Substitutions in a nanobody against a bacterial TIGR02450 family Trp-rich protein

The starting design was a 121-residue nanobody (VHH) that sat against its target, a bacterial TIGR02450 family Trp-rich protein, with all three CDR loops and part of its framework. All structures and changes in binding were predicted by computation, and none was checked by measurement.

Target sequence: MPIDPHTLHGSKWTAVTPQQPEKHFMVVKVEHDAFDTRKVLRITLEAVWTHRRCTLPWRELMDEACWRHGWL

Starting binder sequence: QVQLVESGGALVQPGGSLRLSCAASGFTGSINIMRWYRQAPGKEREWVAGINLVVGRTSYEDSVEGRFTISRDDARNTVYLQMNSLKPEDTAVYYCAAILAGRPPGVPTYWGQGTQVTVSS

Here is the predicted structure of the unmutated complex.
């Protein structure tokens, strides 16, 4: 089932191969296109324990080799 | 010297098949995930397929699922992308990328130079 990018803010994610202590993440920011504001481009994940952030194209959350939906 | 080297790109007709290779060398740390990306002219680089080398899980972008297969040969430190039922929209430069242990998850650290795939009638 494809993920609706407009529901990503606040969503919870688990790294499949965690870099301890960074296992659980939350989407804290969603970036939209400057010209088509309905179009989601990138998201920012924040590690729950370390507060470290990383930004990636939103479709890469669909890479199940790297991410699972929810805190597992 | 850390390197990822792609090979196998070619010109093929629609419906054809190709196998791309990505050979990894010079890595002193563990690679957790290998990915294939592609970039068509005038477009941004997009994720295509991934393989988690720790747990064996594979994944595919929707438009290639069922047509492309990612696999590995641990003895040769090489990852493959078998591409079947190729379409003109698969035309792109294909890159492999590595996500290392000890780095932010989901963020590639190293990239290959790319291999051109052209699907043309």
């Amino acid at each position: 089932m494809p993920i609706d990018p407009h529901t990503l803010h606040g969503s919870k994610w688990t790294a499949v191969t965690p870099q301890q202590p960074e296992k659980h993440f939350m989407v804290v920011k969603v970036e939209h296109d400057a010209f088509d504001t309905r179009k989601v481009l990138r998201i920012t994940l924040e590690a729950v324990w370390t507060h470290r952030r990383c930004t990636l194209p939103w479709r890469e959350l669909m890479d199940e080799a790297c991410w699972r939906h929810g805190w597992l | 010297q850390v390197q990822l080297v792609e090979s196998g790109g070619a010109l093929v007709q629609p419906g054809g098949s190709l196998r791309l290779s990505c050979a990894a060398s010079g890595f002193t740390g563990s690679i957790n995930i290998m990915r294939w990306y592609r970039q068509a002219p005038g477009k941004e680089r997009e994720w295509v397929a991934g393989i988690n080398l720790v747990v064996g899980r594979t994944s595919y972008e929707d438009s290639v699922e069922g047509r492309f297969t990612i696999s590995r040969d641990d003895a040769r430190n090489t990852v493959y992308l078998q591409m079947n039922s190729l379409k003109p929209e698969d035309t792109a430069v294909y890159y492999c990328a590595a996500i290392l242990a000890g780095r932010p998850p989901g963020v590639p650290t190293y990239w290959g130079q790319g291999t051109q795939v052209t699907v043309s009638s």

Residues are numbered sequentially along each chain, not by an antibody scheme. Binder R35 formed salt bridges with target E60 and D63, an acidic patch that also took hydrogen bonds from binder Y37, W47 and S59. Other CDR1 and CDR2 residues lay against target loops at T17 and E64 to C66, while CDR3 reached target A15, Q19, F25, C54 and W67. Each step was made on the best design so far and compared with it, and only improvements were carried forward.

Variant G106E had lower predicted affinity than the starting design. This CDR3 glycine had only grazed target E60, C66 and W67, and the variant could not be placed reliably. Glutamate may have been too bulky for the space, or been repelled by target E60.

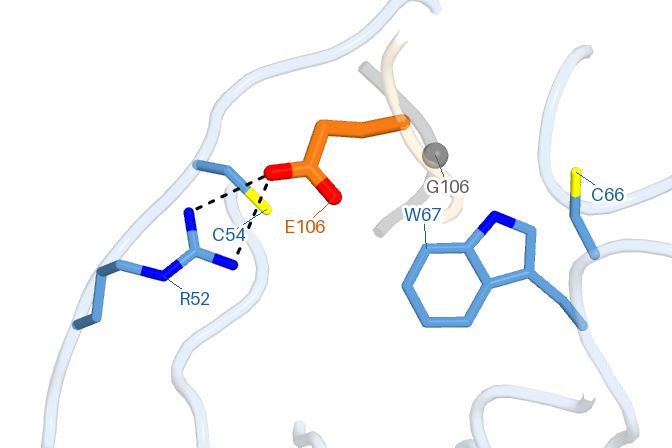
G106E beside target R52, C54, C66 and W67, with the old side chain in gray, the new one in orange and target residues in blue. Dashes in these pictures mark polar contacts in a single prediction; the text goes by what most predictions agree on, which may be fewer bonds.

P105T counted as a heavy loser for predicted binding. The CDR3 proline had nestled against target A15, Q19, F25 and W67, whereas threonine gave no dependable complex. The ring probably both fitted this partly aromatic surface and held the loop in shape.

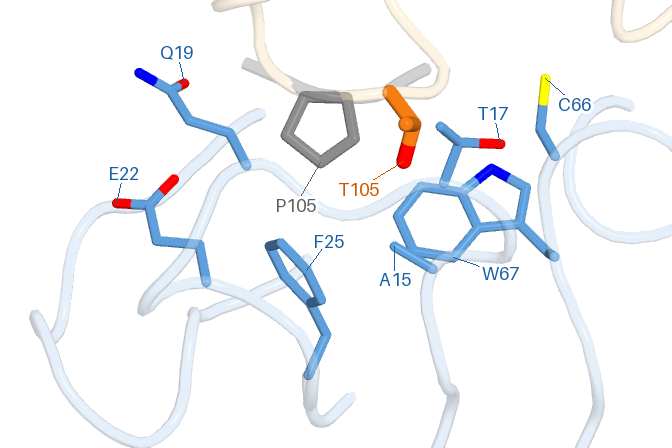
P105T among target A15, Q19, F25 and W67.

There was reason to expect that S59R would make binding much weaker. The CDR2 serine had hydrogen-bonded to target D63 and lain against D63 and E64. The variant's position was uncertain, but the result suggested that a small hydroxyl suited these acids better than a long, positive side chain.

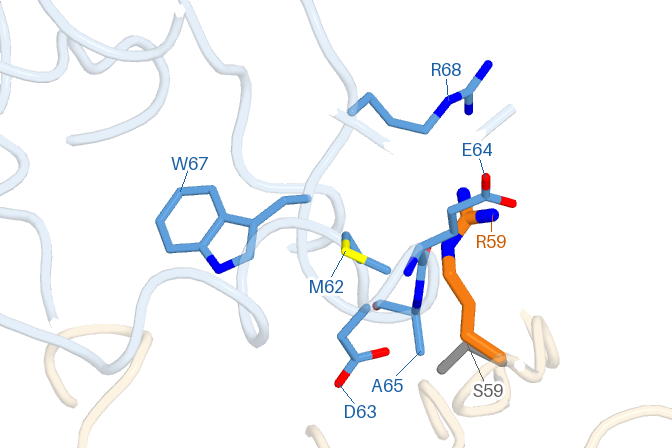
S59R laid onto the earlier design's pose, near target M62, D63, E64 and R68.

The sequence containing A101H was predicted to bind about as tightly as before, so alanine stayed. It had only brushed target Q19, and histidine made no lasting contact, consistent with a CDR3 position at the edge of the interface.

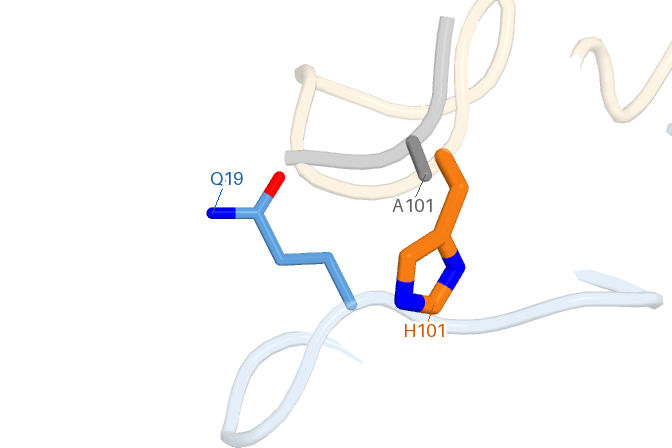
A101H beside target Q19.

With G102Y in the binder, the complex was expected to be far less stable. The glycine backbone had hydrogen-bonded to target Q19, and no trustworthy arrangement emerged with tyrosine. A side chain here may have crowded the target or distorted CDR3.

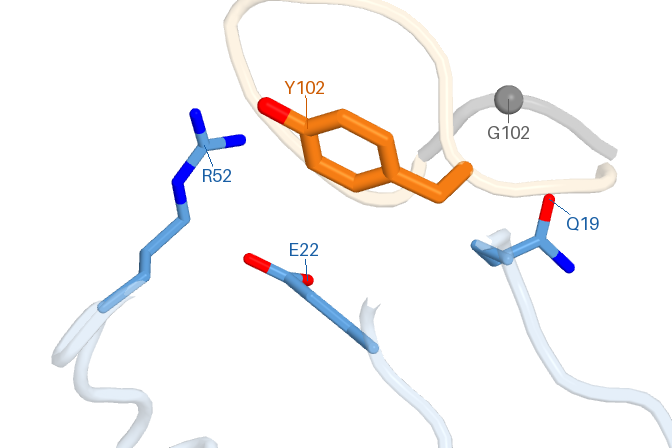
G102Y laid onto the earlier design's pose, near target Q19, E22 and R52.

Variant V54K had a computed affinity similar to that of the best design so far and was not kept. Valine and lysine both rested on target T17, so the hydrocarbon part of lysine probably supplied the same modest CDR2 contact.

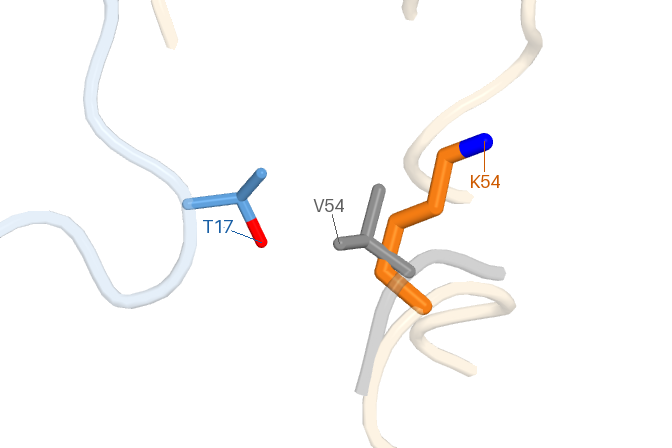
V54K beside target T17.

I33V was a winner for predicted binding and was carried forward. In CDR1, isoleucine had touched target C66, while valine met both A65 and C66, and binder R35 gained packing against target D63. Removing one carbon may have let this region settle closer while remaining nonpolar.

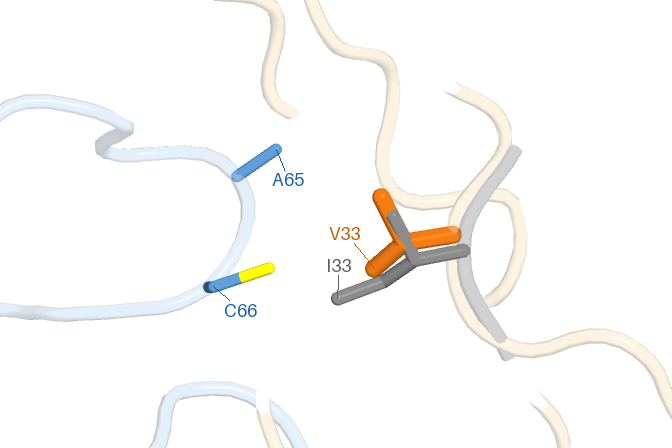
I33V beside target A65 and C66.

G102A could be expected to weaken binding greatly. The variant had no well-defined placement, leaving the backbone hydrogen bond to target Q19 in doubt. Since a methyl group fared poorly just as tyrosine had, the loop probably needed either the absence of a side chain or backbone angles that glycine adopts most easily.

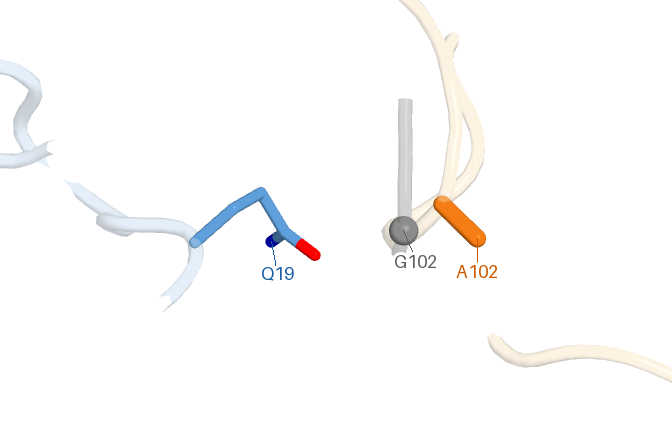
G102A laid onto the earlier design's pose, near target Q19.

The sequence containing S59Y bound far more loosely in the prediction. Serine had hydrogen-bonded to target D63, but the contacts of tyrosine could not be assigned. Tyrosine also has a hydroxyl, though its large ring presumably carried that group too far out to do the same job.

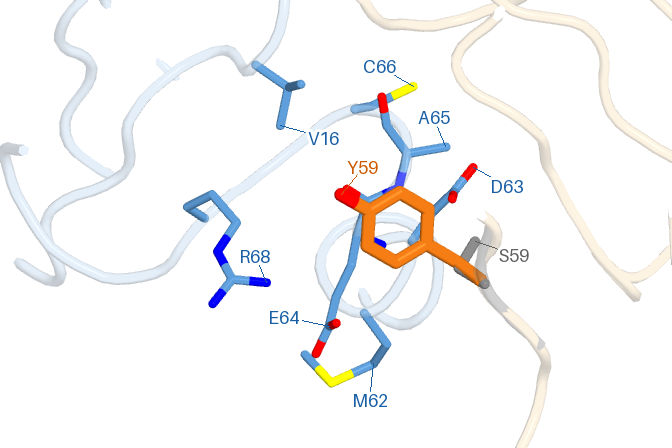
S59Y laid onto the earlier design's pose, near target D63, E64, A65 and R68.

Once the binder acquired A101R, the modelled complex was more stable, making I33V+A101R the best design so far. Alanine had skimmed target Q19, and arginine found no steady partner, although binder P104 now rested on target C54. The contacts did not clearly explain the gain. Arginine may have influenced CDR3 indirectly, in a way that histidine had not.

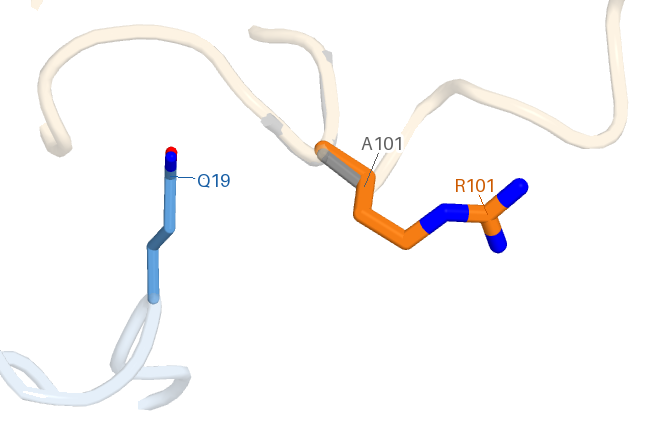
A101R beside target Q19.

Variant V33D had far lower predicted affinity. Valine had lain against target A65 and C66, and the aspartate variant gave no reliable complex. Burying a charge at a nonpolar contact is costly, and the nearby target D63 may have added repulsion.

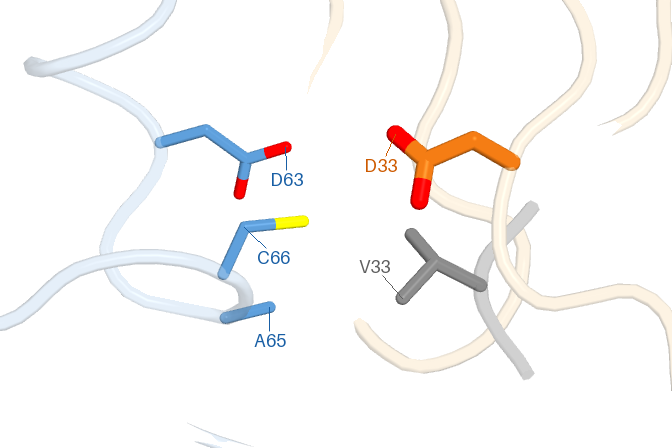
V33D beside target D63, A65 and C66.

V33I, a return to the starting residue, was a loser for computed binding. Isoleucine kept the contact with target C66 but gave up A65. Binder R35 also lost its packing against target E60, and binder W47 its hydrogen bond to target D63. This again suggested that a little extra bulk here disturbed the fit at the acidic patch.

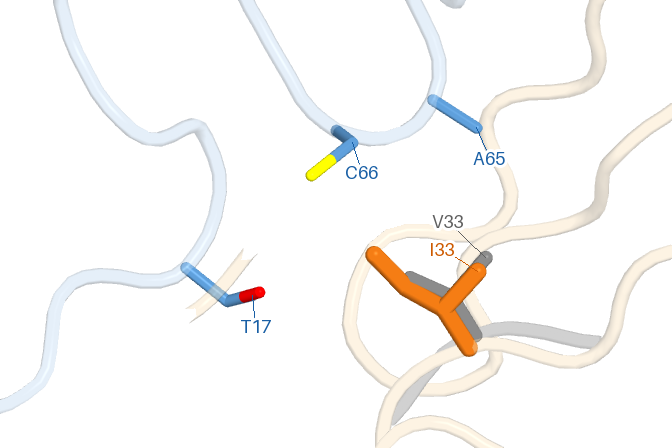
V33I beside target T17, A65 and C66.

There were grounds to expect much weaker binding from R35G. The arginine had pressed against target E60 and D63 and formed salt bridges with both. Glycine offers neither charge nor reach, which probably explained why the variant found no convincing position on the target.

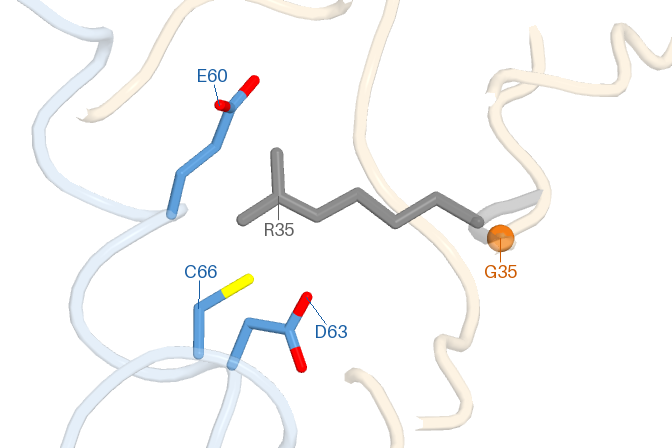
R35G laid onto the earlier design's pose, near target E60, D63 and C66.

The sequence containing R35N was computed to bind far more loosely. Its placement was also unresolved. Asparagine can donate hydrogen bonds but is short and neutral, so polarity alone apparently could not replace the salt bridges to target E60 and D63.

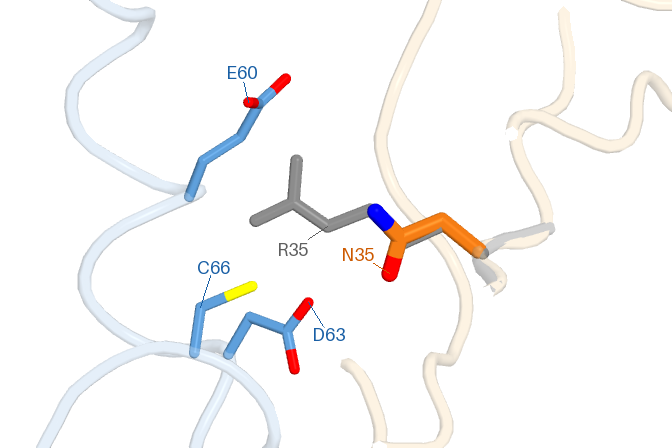
R35N laid onto the earlier design's pose, near target E60, D63 and C66.

With P104F added, the complex was predicted to be more stable, and the substitution was carried forward. Proline had touched only target C54, whereas phenylalanine spread across target strand residues F25, R52, R53 and C54. An aromatic ring can fit against another ring and the hydrocarbon stems of arginines. That broader contact probably outweighed the loss of packing between binder R35 and target E60.

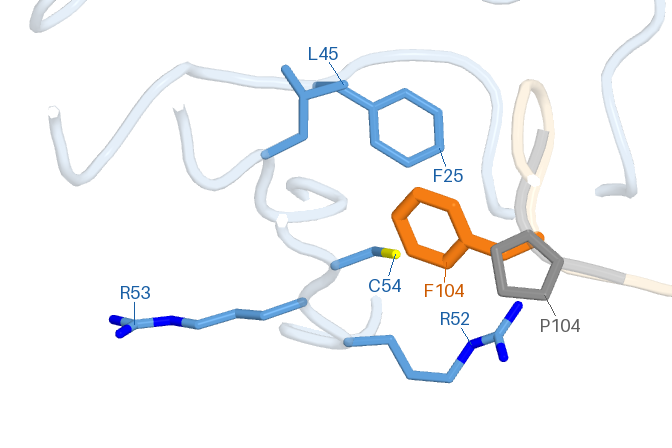
P104F among target F25, L45, R52, R53 and C54.

Variant G50P had far lower modelled affinity. The CDR2 glycine had scarcely met target D63 and A65, while proline pressed on both. Binder W47 and S59 lost their hydrogen bonds to target D63 and bonded instead to the backbone of target R59 and E64, respectively. Binder V33 lost target A65, while binder F104 gained target L45. The new contacts apparently did not make up for the disrupted network around target D63, and proline may also have strained the binder backbone.

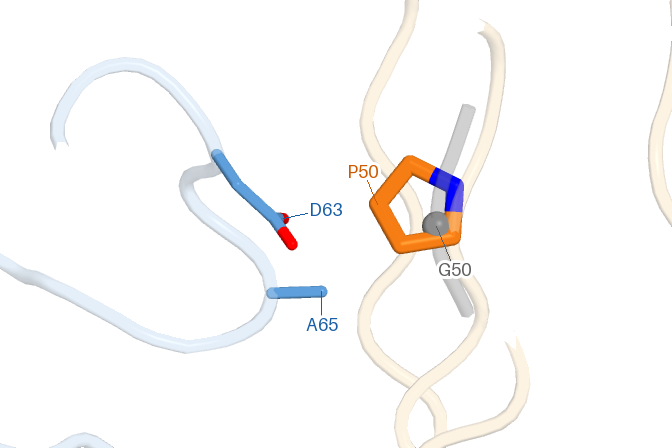
G50P beside target D63 and A65.

G106V counted as a loser for predicted binding. Valine leaned on target W67, which glycine had only grazed, but binder P105 left target A15, F25 and W67 for C54. Binder N32 gained a hydrogen bond to target T17. Displacing the proline probably cost more than these contacts returned, and together with G106E this suggested little room for a side chain.

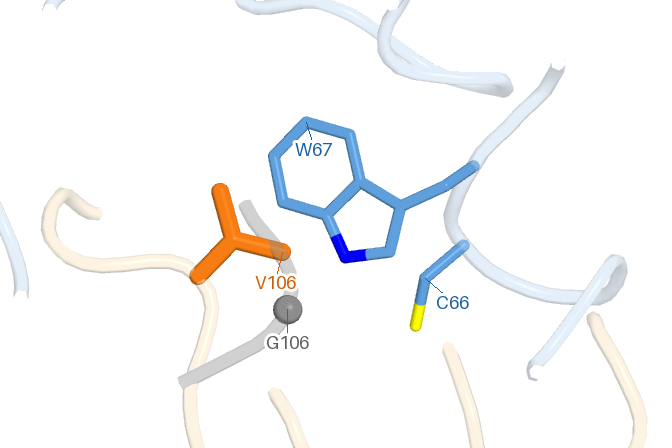
G106V beside target C66 and W67.

S59R, now made on I33V+A101R+P104F, was expected to weaken binding greatly. Arginine lay against target D63 and E64 and formed a salt bridge with E64, but serine's hydrogen bond to D63 was gone. As the earlier arginine and tyrosine steps had implied, a compact fit seemed to matter here, and charge pairing did not replace it.

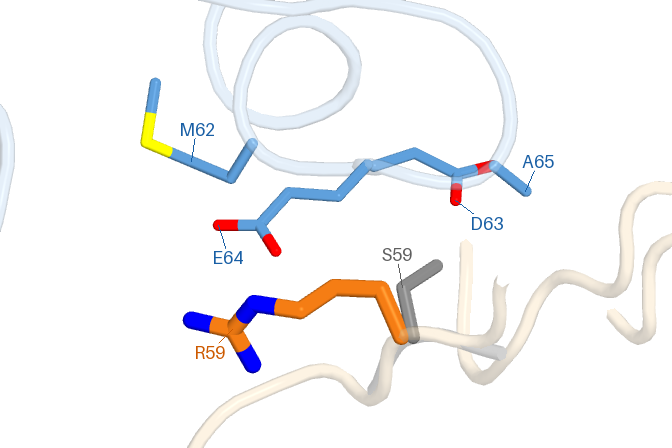
S59R beside target M62, D63, E64 and A65.

The best design overall was I33V+A101R+P104F. Its predicted binding was far better than that of the start, and its interface was modelled with moderate confidence.

Final binder sequence: QVQLVESGGALVQPGGSLRLSCAASGFTGSINVMRWYRQAPGKEREWVAGINLVVGRTSYEDSVEGRFTISRDDARNTVYLQMNSLKPEDTAVYYCAAILRGRFPGVPTYWGQGTQVTVSS

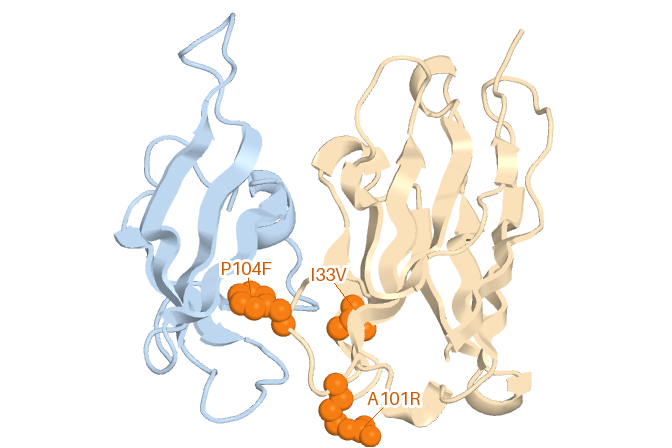
The whole final complex, with the target in pale blue, the binder in pale orange and the side chains that differ from the start as orange spheres.

The predictions favored a binder that engaged two areas of this target. At the acidic patch of target E60 and D63, they favored a long, positive arginine at binder position 35, a small hydrogen-bonding serine at 59 and a compact, nonpolar valine nearby at 33. Binder Y37 and W47 added hydrogen bonds there but were not varied. On the surface around target F25, C54 and W67, the predictions favored an aromatic ring at binder position 104 beside proline at 105. Arginine was preferred at binder position 101 for unclear reasons, and position 54 accepted valine or lysine. The binder changes to avoid were replacing the glycines at 50, 102 and 106, adding bulk at 59, putting a larger or acidic residue at 33, and giving up R35 or P105.